Side-chain swaps in a nanobody against a clostridial Holliday junction resolvase

The target, a Holliday junction resolvase from Clostridia, possibly a single domain of it: MNSREKGKRGEIEAAHILQQYGFDARRGQQYCGANGDADVIGTPGLHFEIKRNEHLNIEAAMKQSVHDAREGETPVVMHRKNRSEWMVTLRLDDFMKLIGKKE

The starting nanobody: QVQLQESGGGLVQAGGSLRLSCAASGSGFSFVLMGWYRQAPGKEREFVATILNDGAAAYADSVKGRFTISRDNAKNTVYLQMNSLKPEDTAVYYCAVLPFDLRLFKFTRLYWGQGTQVTVSS

Co-folded model of the target and the binder:
């Protein structure tokens, strides 16, 4: 399976996981434009960058998430390796704001 | 135990205004995300607006400029001010909250209210 197909399946899997948490999450549509849509939609206030690979550069993925997030969205990287749990990474300040500890 | 209490729905003429409220209760949680979805008869539930505990808000395109979401973190209460109402806004409005469990340091899941009817007549 090539990396493009693994990435697409990863996005579908991530949307399904987020649905278990009650989001109306689904894979983004790619009808137009050079930049495409967000990897997963239906998570208002949060931008999820999905990475399904064995060799993740978390710093680069985080920069991509920050770049692609819309105004007012918290950028998040949601990522998984084979035989591992889904994990999220976000900037410390953003995490503390989300849990109400932003002092 | 997270519990939600919605109020503020009703019947209004087109062009009118309503304000919805939803109070969330449950000790040991931070309500990271609070918001509103709606479902019209025969249609799928759709996103309306959300607000994070830091005040960052997002809106569906169909309500931008007409609806304003806000929250009072001391009361764990979210509000939706709905202005310039149209018949197309007629729906059951559901409060939604995403609690973060401060003891377990983990998200739980979205919790939904029972819904409140908003009816906008022509």
């Amino acid at each position: 399976m090539n990396s493009r197909e693994k990435g697409k399946r990863g996005e579908i899997e991530a949307a399904h996981i987020l649905q278990q948490y009650g989001f109306d999450a689904r894979r983004g549509q790619q009808y137009c434009g050079a930049n495409g849509d967000a990897d997963v939609i239906g998570t208002p206030g949060l931008h999820f960058e999905i990475k399904r690979n064995e060799h993740l550069n978390i710093e680069a993925a985080m920069k991509q998430s920050v770049h692609d997030a819309r105004e007012g969205e918290t950028p998040v990287v949601m990522h998984r390796k084979n035989r591992s749990e889904w994990m999220v990474t976000l900037r410390l300040d953003d995490f503390m704001k989300l849990i109400g500890k932003k002092e | 135990q997270v519990q939600l209490q919605e109020s503020g729905g009703g019947l209004v003429q087109a062009g009118g205004s309503l304000r919805l409220s939803c109070a969330a209760s449950g000790s040991g949680f931070s309500f990271v995300l609070m918001g509103w979805y709606r479902q019209a008869p025969g249609k799928e539930r759709e996103f309306v607006a959300t607000i994070l505990n830091d005040g960052a808000a997002a809106y569906a395109d169909s309500v931008k400029g007409r609806f304003t979401i806000s929250r009072d973190n001391a009361k764990n209460t979210v509000y939706l001010q709905m202005n310039s109402l149209k018949p197309e806004d007629t729906a059951v409005y559901y409060c939604a909250v995403l609690p973060f469990d401060l003891r377990l340091f983990k998200f739980t899941r979205l919790y939904w209210g029972q819904g409140t009817q908003v009816t906008v007549s022509s």

The site on the target took in a helix ending at Tyr21, the loop carrying Gly22, Phe23 and Asp24, a second loop around Pro44, and the C-terminal helix bearing Phe95, Leu98 and Ile99. It offered mostly nonpolar side chains and exposed backbone. Numbering is sequential along each chain, with no antibody scheme applied.

Every structure and every verdict on binding here was computed, and none was measured. Each candidate was compared with the template, the best design up to that point, which at first was the starting nanobody.

The first candidate put arginine in place of Ser30 in CDR1, and glycine and histidine in place of Phe100 and Phe105 in CDR3. Relative to the template, these swaps were predicted to be highly detrimental to binding. Ser30 had hydrogen-bonded to the backbone of target Ile99, and both phenylalanines had rested on target Phe95 and Ile99. The candidate could not be placed reliably. Removing one ring and making the other polar plausibly stripped the cover from a hydrophobic patch, though the arginine may have contributed.

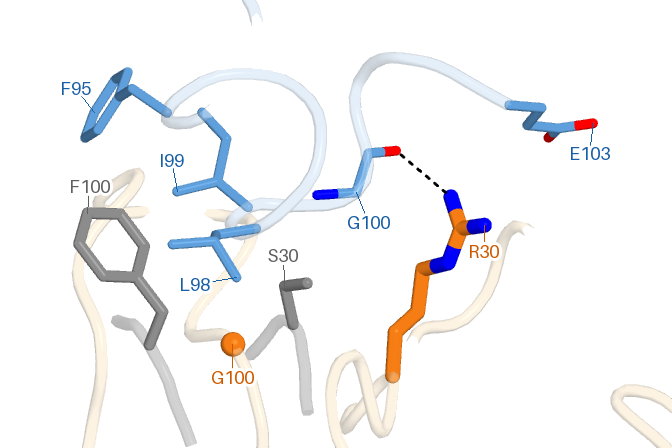
Arginine and glycine in place of Ser30 and Phe100 near target Phe95, Leu98 and Ile99, with old side chains gray, new ones orange and target residues blue. In every panel, a dashed line is a polar contact in that particular model; a bond that most other predictions lack is treated as absent in the text.

With phenylalanines in place of both Leu52 and Asn53 in CDR2, predicted binding went down. Leu52 had lain against target Leu98, while Asn53 hydrogen-bonded to the backbone of target Lys97 and Leu98. No dependable pose emerged. Two adjacent rings may have been too bulky for the end of that helix, but their effects could not be separated.

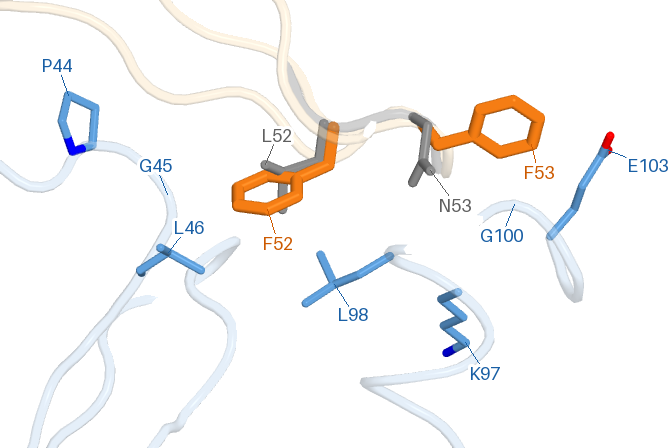
Phenylalanines in place of Leu52 and Asn53, with target Pro44, Leu46, Lys97 and Leu98.

Glutamine in place of Ser30, histidine in place of Ala58 in CDR2 and methionine in place of Phe100 probably left the binder holding far less tightly, by the calculation. Ala58 had made no lasting contact, so the known contacts at stake were those of Ser30 and Phe100 with the target's C-terminal helix. The pose became uncertain. Methionine is hydrophobic but lacks a ring's flat face, and glutamine may be too long to reproduce the serine's hydrogen bond.

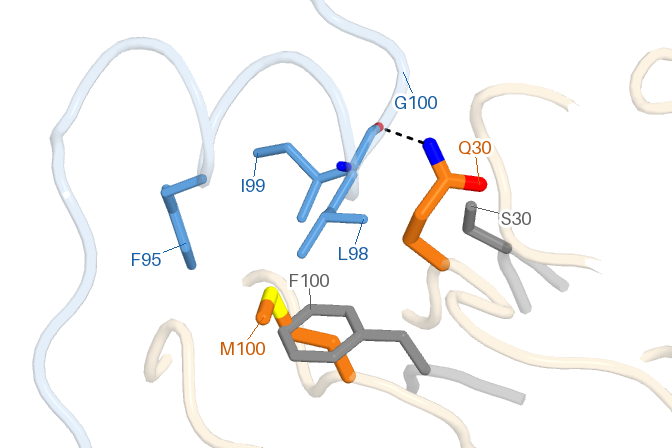
Glutamine and methionine in place of Ser30 and Phe100, beside target Phe95, Leu98 and Ile99.

Lysine in place of Leu102 in CDR3 was expected to be detrimental to binding. The leucine had only grazed target Ile99, yet the lysine version found no convincing placement. So light a contact hardly explains the loss. A charge at the rim of the hydrophobic patch may have been unwelcome, or the leucine may have helped shape its own loop.

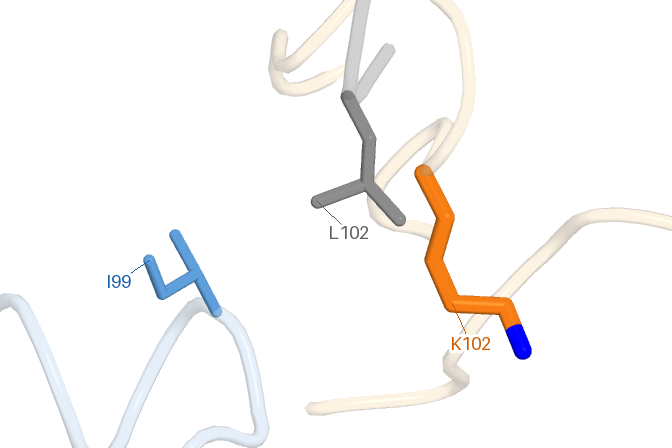
Lysine in place of Leu102, near target Ile99.

When tryptophan went in place of Val32 in CDR1, modelled binding fell sharply. The valine had sat against target Leu98, and the swap left the complex without a trustworthy pose. Both residues are nonpolar, so I would suspect size, with the indole needing more room than this spot offered.

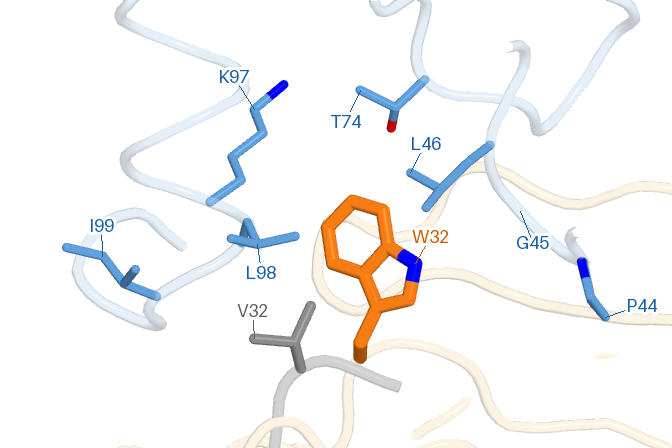
Tryptophan in place of Val32, among target Pro44, Leu46, Leu98 and Ile99.

Serine in place of Asn53 probably made the modelled grip much weaker. Asparagine had reached the backbone of target Lys97 and Leu98, whereas the serine candidate could not be docked with any certainty. Serine can hydrogen-bond too, but it is shorter and may have failed to reach the helix end at all.

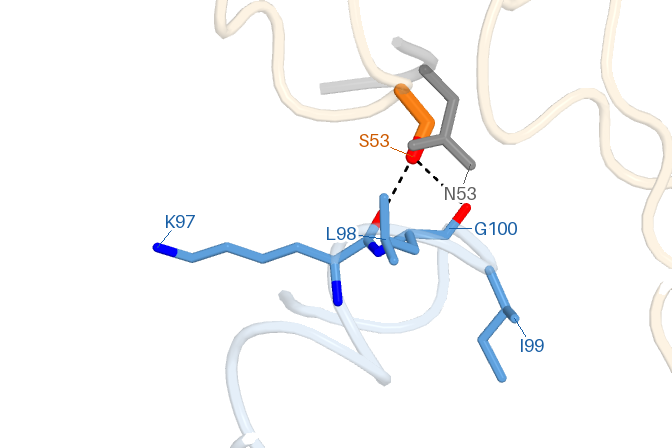
Serine in place of Asn53, with target Lys97 through Gly100.

Isoleucine in place of the binder's Leu98 in CDR3 was predicted to be very damaging. The leucine had packed against target Phe23, and its isomer gave no reliable pose. With size and hydrophobicity essentially unchanged, shape is the likely cause: isoleucine branches next to the backbone, which could disturb either the packing or the loop.

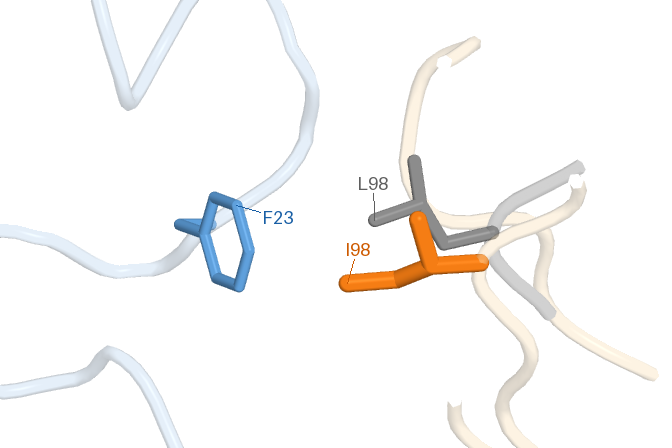
Isoleucine in place of binder Leu98, next to target Phe23.

With phenylalanine in place of Ala57 in CDR2 and tryptophan in place of Arg109 in CDR3, predicted binding rose greatly, and this candidate became the template. Phe57 brushed target Pro44, which the alanine had not steadily touched, and the binder's Ala56 now settled against that proline. Trp109 gave up the arginine's contact with target Tyr21 and found no steady partner. These modest changes do not account well for so large a gain. The binder may have reseated slightly, since its Leu98 now met target Tyr21.

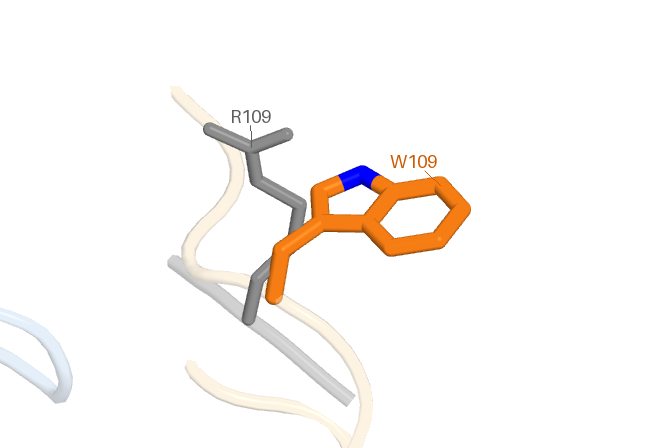
Tryptophan in place of Arg109, with the old binder laid onto the new pose and no target residue close enough to draw.

Glutamate in place of Phe57, together with arginine in place of binder Leu98, probably loosened binding a great deal in the model. These positions had touched target Pro44 lightly and Tyr21 more fully, and the new pose was unreliable. Both swaps brought a charge to a ring contact, where shedding water would presumably be costly.

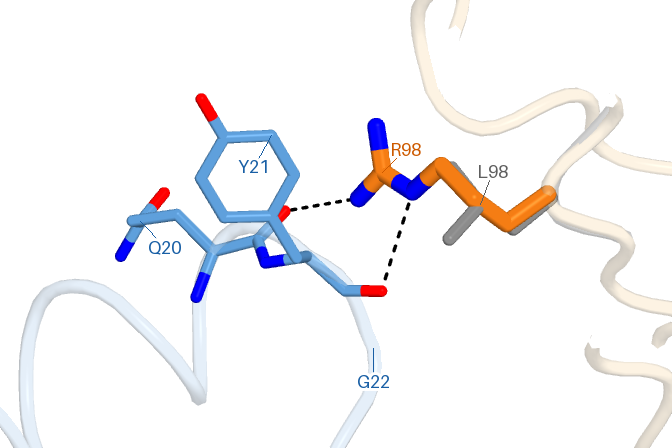
Arginine in place of binder Leu98, near target Gln20, Tyr21 and Gly22.

Leucine in place of Asn53 was computed to be beneficial, and it was carried into the template. Asparagine's remaining hydrogen bond, to the backbone of target Leu98, gave way to glancing contacts with target Leu98, Ile99 and Gly100. That bond was therefore dispensable on this template. Leucine has about the reach of asparagine, which serine lacked, and its nonpolar tip may suit the neighbouring side chains better.

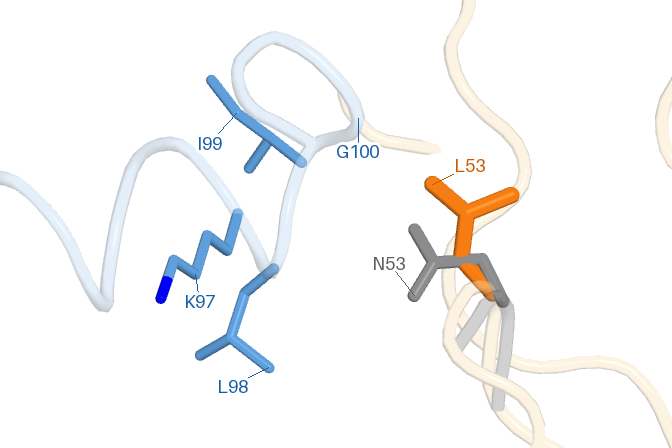
Leucine in place of Asn53, beside target Lys97, Leu98, Ile99 and Gly100.

When glutamine went in place of Val32, arginine in place of Thr50 in CDR2 and tyrosine in place of binder Leu98, expected binding dropped steeply. Val32 had been lightly touching target Leu98 and Ile99, Thr50 had skimmed target Gly22 and Pro44, and the leucine had rested on target Tyr21. No credible pose remained. All three replacements were larger and more polar, so any could have crowded the interface.

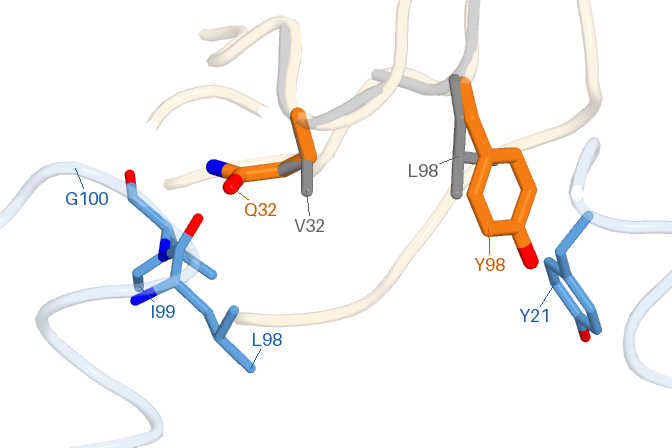
Glutamine and tyrosine in place of binder Val32 and Leu98, laid onto the earlier pose near target Tyr21, Leu98 and Ile99.

Aspartate in place of Ala58 and serine in place of Arg103 in CDR3 probably left the predicted complex less tight. Asp58 kept the alanine's packing on target Pro44 but brought a negative charge close to target Asp24, while the binder's Thr50 gained packing on Pro44. Position 103 had no steady contact either way. Repulsion was a possible cost, but so was some indirect effect of losing the arginine.

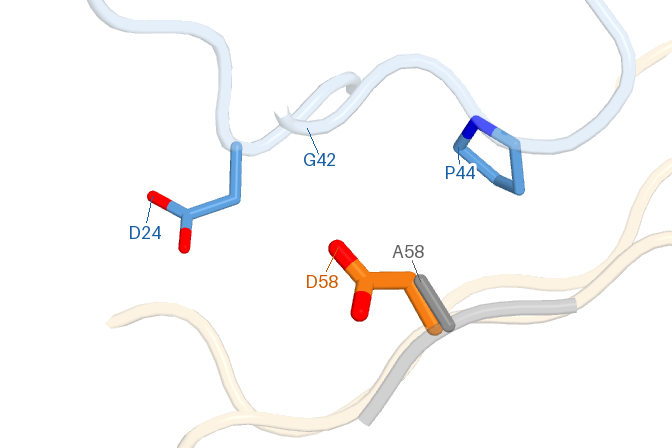
Aspartate in place of Ala58, with target Asp24, Gly42 and Pro44.

Valine in place of Leu33 in CDR1, aspartate in place of Ala58 and arginine in place of Trp109 were together predicted to benefit binding, and all three entered the template. Val33 kept the leucine's packing on target Gly22 and Phe23, Asp58 again lay on target Pro44 near Asp24, and the restored Arg109 made no lasting contact. On the binder, Thr50 gained a hydrogen bond to the Gly22 backbone, and both Thr50 and Leu52 packed on Pro44. Framework Tyr37 lost its own bond to Gly22, and Leu110 left target Tyr21.

The smaller valine may have let CDR2 settle closer, though no swap was isolated. The like charges were evidently tolerable in this setting, and the tryptophan was not needed to keep the earlier gain.

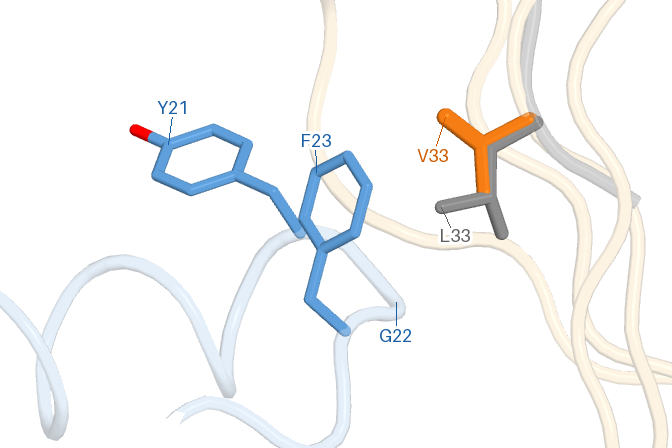
Valine in place of Leu33, against target Tyr21, Gly22 and Phe23.

With valines in place of Thr50 and Leu53 and tyrosine in place of Phe57, all in CDR2, computed binding declined. Val50 still packed on target Pro44 but had no hydroxyl for the bond to the Gly22 backbone. Val53 rested on target Gly100 alone, Tyr57 brushed Pro44 as before, and the binder's Leu52 lost its packing there. The missing hydrogen bond is a reasonable suspect, as is the shorter reach at position 53.

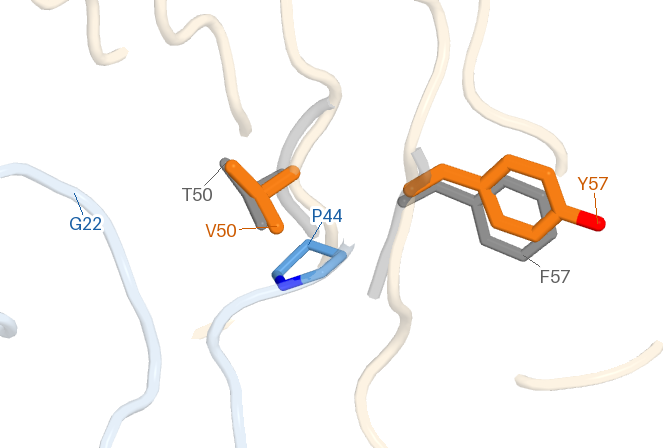
Valine and tyrosine in place of Thr50 and Phe57, near target Gly22 and Pro44.

Tryptophan in place of Phe100 and arginine in place of Phe105 probably cost the binder much of its predicted affinity. Both phenylalanines had still been covering target Phe95 and Ile99, and without them the placement was uncertain. The indole may have been oversized, or the arginine poorly suited to a nonpolar surface.

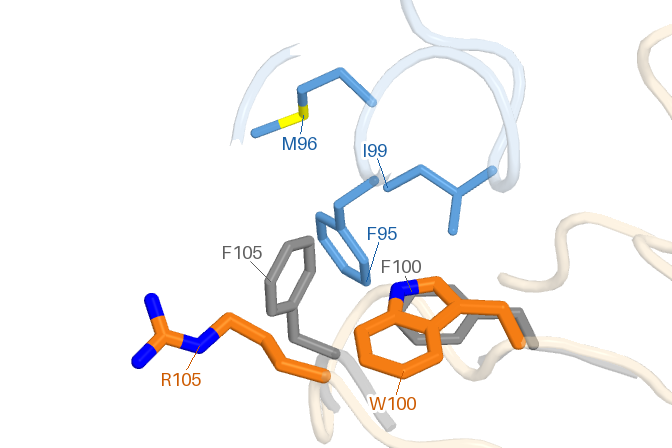
Tryptophan and arginine in place of Phe100 and Phe105, with target Phe95, Met96 and Ile99.

Proline in place of Phe107 in CDR3 was expected to be strongly detrimental. The phenylalanine had only just reached target Leu98 and Ile99. Proline packed on target Tyr21 instead, and the binder's Val32 lost its contact with target Leu98. Proline restricts the backbone and lacks an amide hydrogen, so it may have reshaped the loop as well as removing a ring from beside the helix.

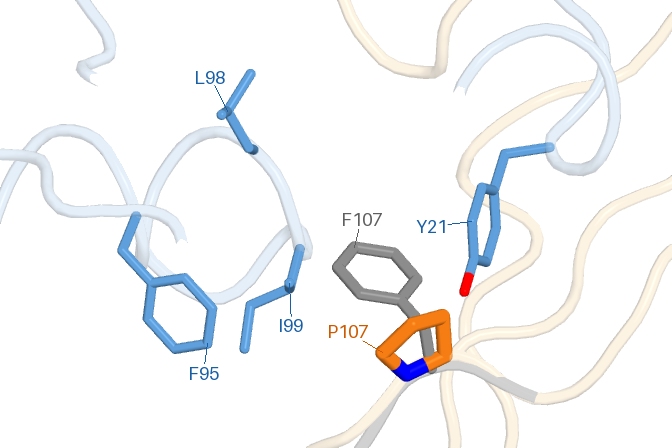
Proline in place of Phe107, among target Tyr21, Phe95, Leu98 and Ile99.

When glutamates went in place of Ala56 in CDR2 and Thr108 in CDR3, with phenylalanine in place of Leu110 in CDR3, modelled binding went far down. Ala56 had lain on target Pro44, Thr108 had grazed target Tyr21, and Leu110 had covered target Gly22. The candidate yielded no dependable pose. Added charge beside those rings and added bulk over the glycine are both plausible causes.

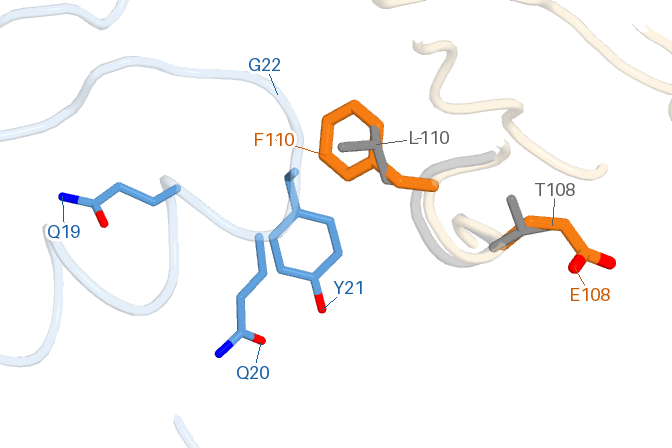
Phenylalanine and glutamate in place of Leu110 and Thr108, laid onto the earlier pose beside target Gln19 through Gly22.

Aspartate in place of Ser30, phenylalanine in place of binder Leu98 and valine in place of Leu110 probably left binding much weaker, as modelled. The old residues had supplied the hydrogen bond to the target Ile99 backbone and the packing on target Tyr21 and Gly22, and the new pose could not be trusted. Aspartate would be a poor partner for the carbonyls at a helix end, and the other swaps changed the shape of both leucine contacts.

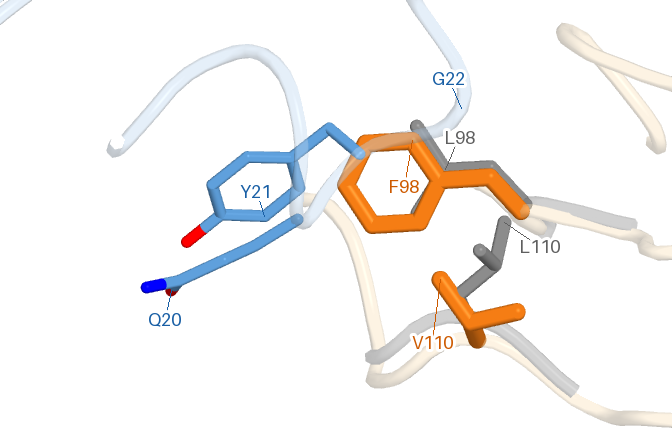
Valine and phenylalanine in place of binder Leu110 and Leu98, laid onto the earlier pose near target Gln20, Tyr21 and Gly22.

Tyrosine in place of Val33 was predicted to do great harm to binding. It packed on target Gly22 and hydrogen-bonded to its backbone, but lost the valine's contact with target Phe23. The binder's Tyr37 regained its bond to Gly22, Phe105 picked up target Met96, and Val32 moved from target Leu98 to Ile99. Meanwhile Thr50 lost its bond to Gly22 and Leu52 came off target Pro44. I would infer that the large ring levered CDR2 away, at a cost the new hydrogen bonds did not repay.

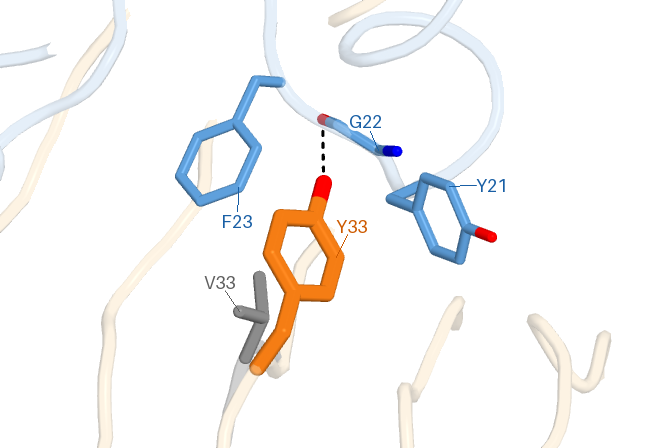
Tyrosine in place of Val33, beside target Tyr21, Gly22 and Phe23.

The best design overall was the template carrying valine in place of Leu33, leucine in place of Asn53, phenylalanine in place of Ala57 and aspartate in place of Ala58. Its interface was modelled with confidence, and its predicted binding was far better than the starting nanobody's.

Its sequence: QVQLQESGGGLVQAGGSLRLSCAASGSGFSFVVMGWYRQAPGKEREFVATILLDGAFDYADSVKGRFTISRDNAKNTVYLQMNSLKPEDTAVYYCAVLPFDLRLFKFTRLYWGQGTQVTVSS

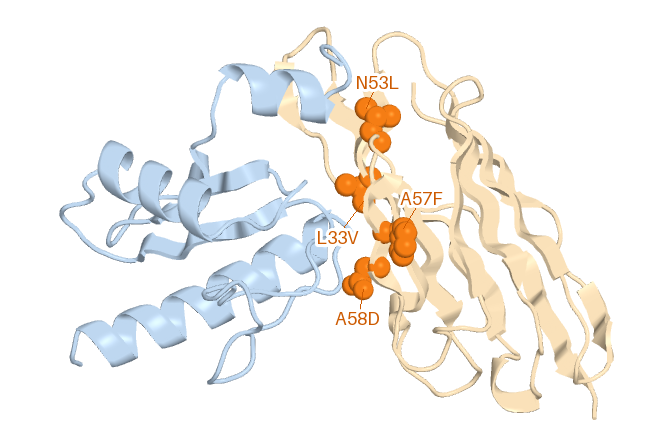
The final complex, with the target pale blue, the binder pale orange and the side chains that differ from the start as orange spheres.

The predictions favored a closely fitted, largely nonpolar binder. At the target's C-terminal helix, they favored the binder's Phe100 and Phe105 over Phe95 and Ile99, a compact Val32 against target Leu98, and leucine at binder positions 53 and 102. Over target Tyr21, Gly22 and Phe23, they favored leucines at binder positions 98 and 110 and a modest aliphatic residue at 33. Around target Pro44, the binder's Leu52 and Ala56 supplied packing, with Phe57 at the edge. Two small hydroxyl residues, Ser30 and Thr50, bonded to the target backbone at Ile99 and Gly22. Asp58 was tolerated near target Asp24 but was never shown to help.

Single swaps argued against large aromatics at binder positions 32 and 33, serine at 53, isoleucine at 98, lysine at 102 and proline at 107. The case for keeping Ser30, Thr50, Leu52, Ala56, Phe57, Phe100, Phe105 and Leu110 was less direct, since those positions changed only in combination. Overall, the predictions favored keeping added bulk and charge out of the packed centre of the interface.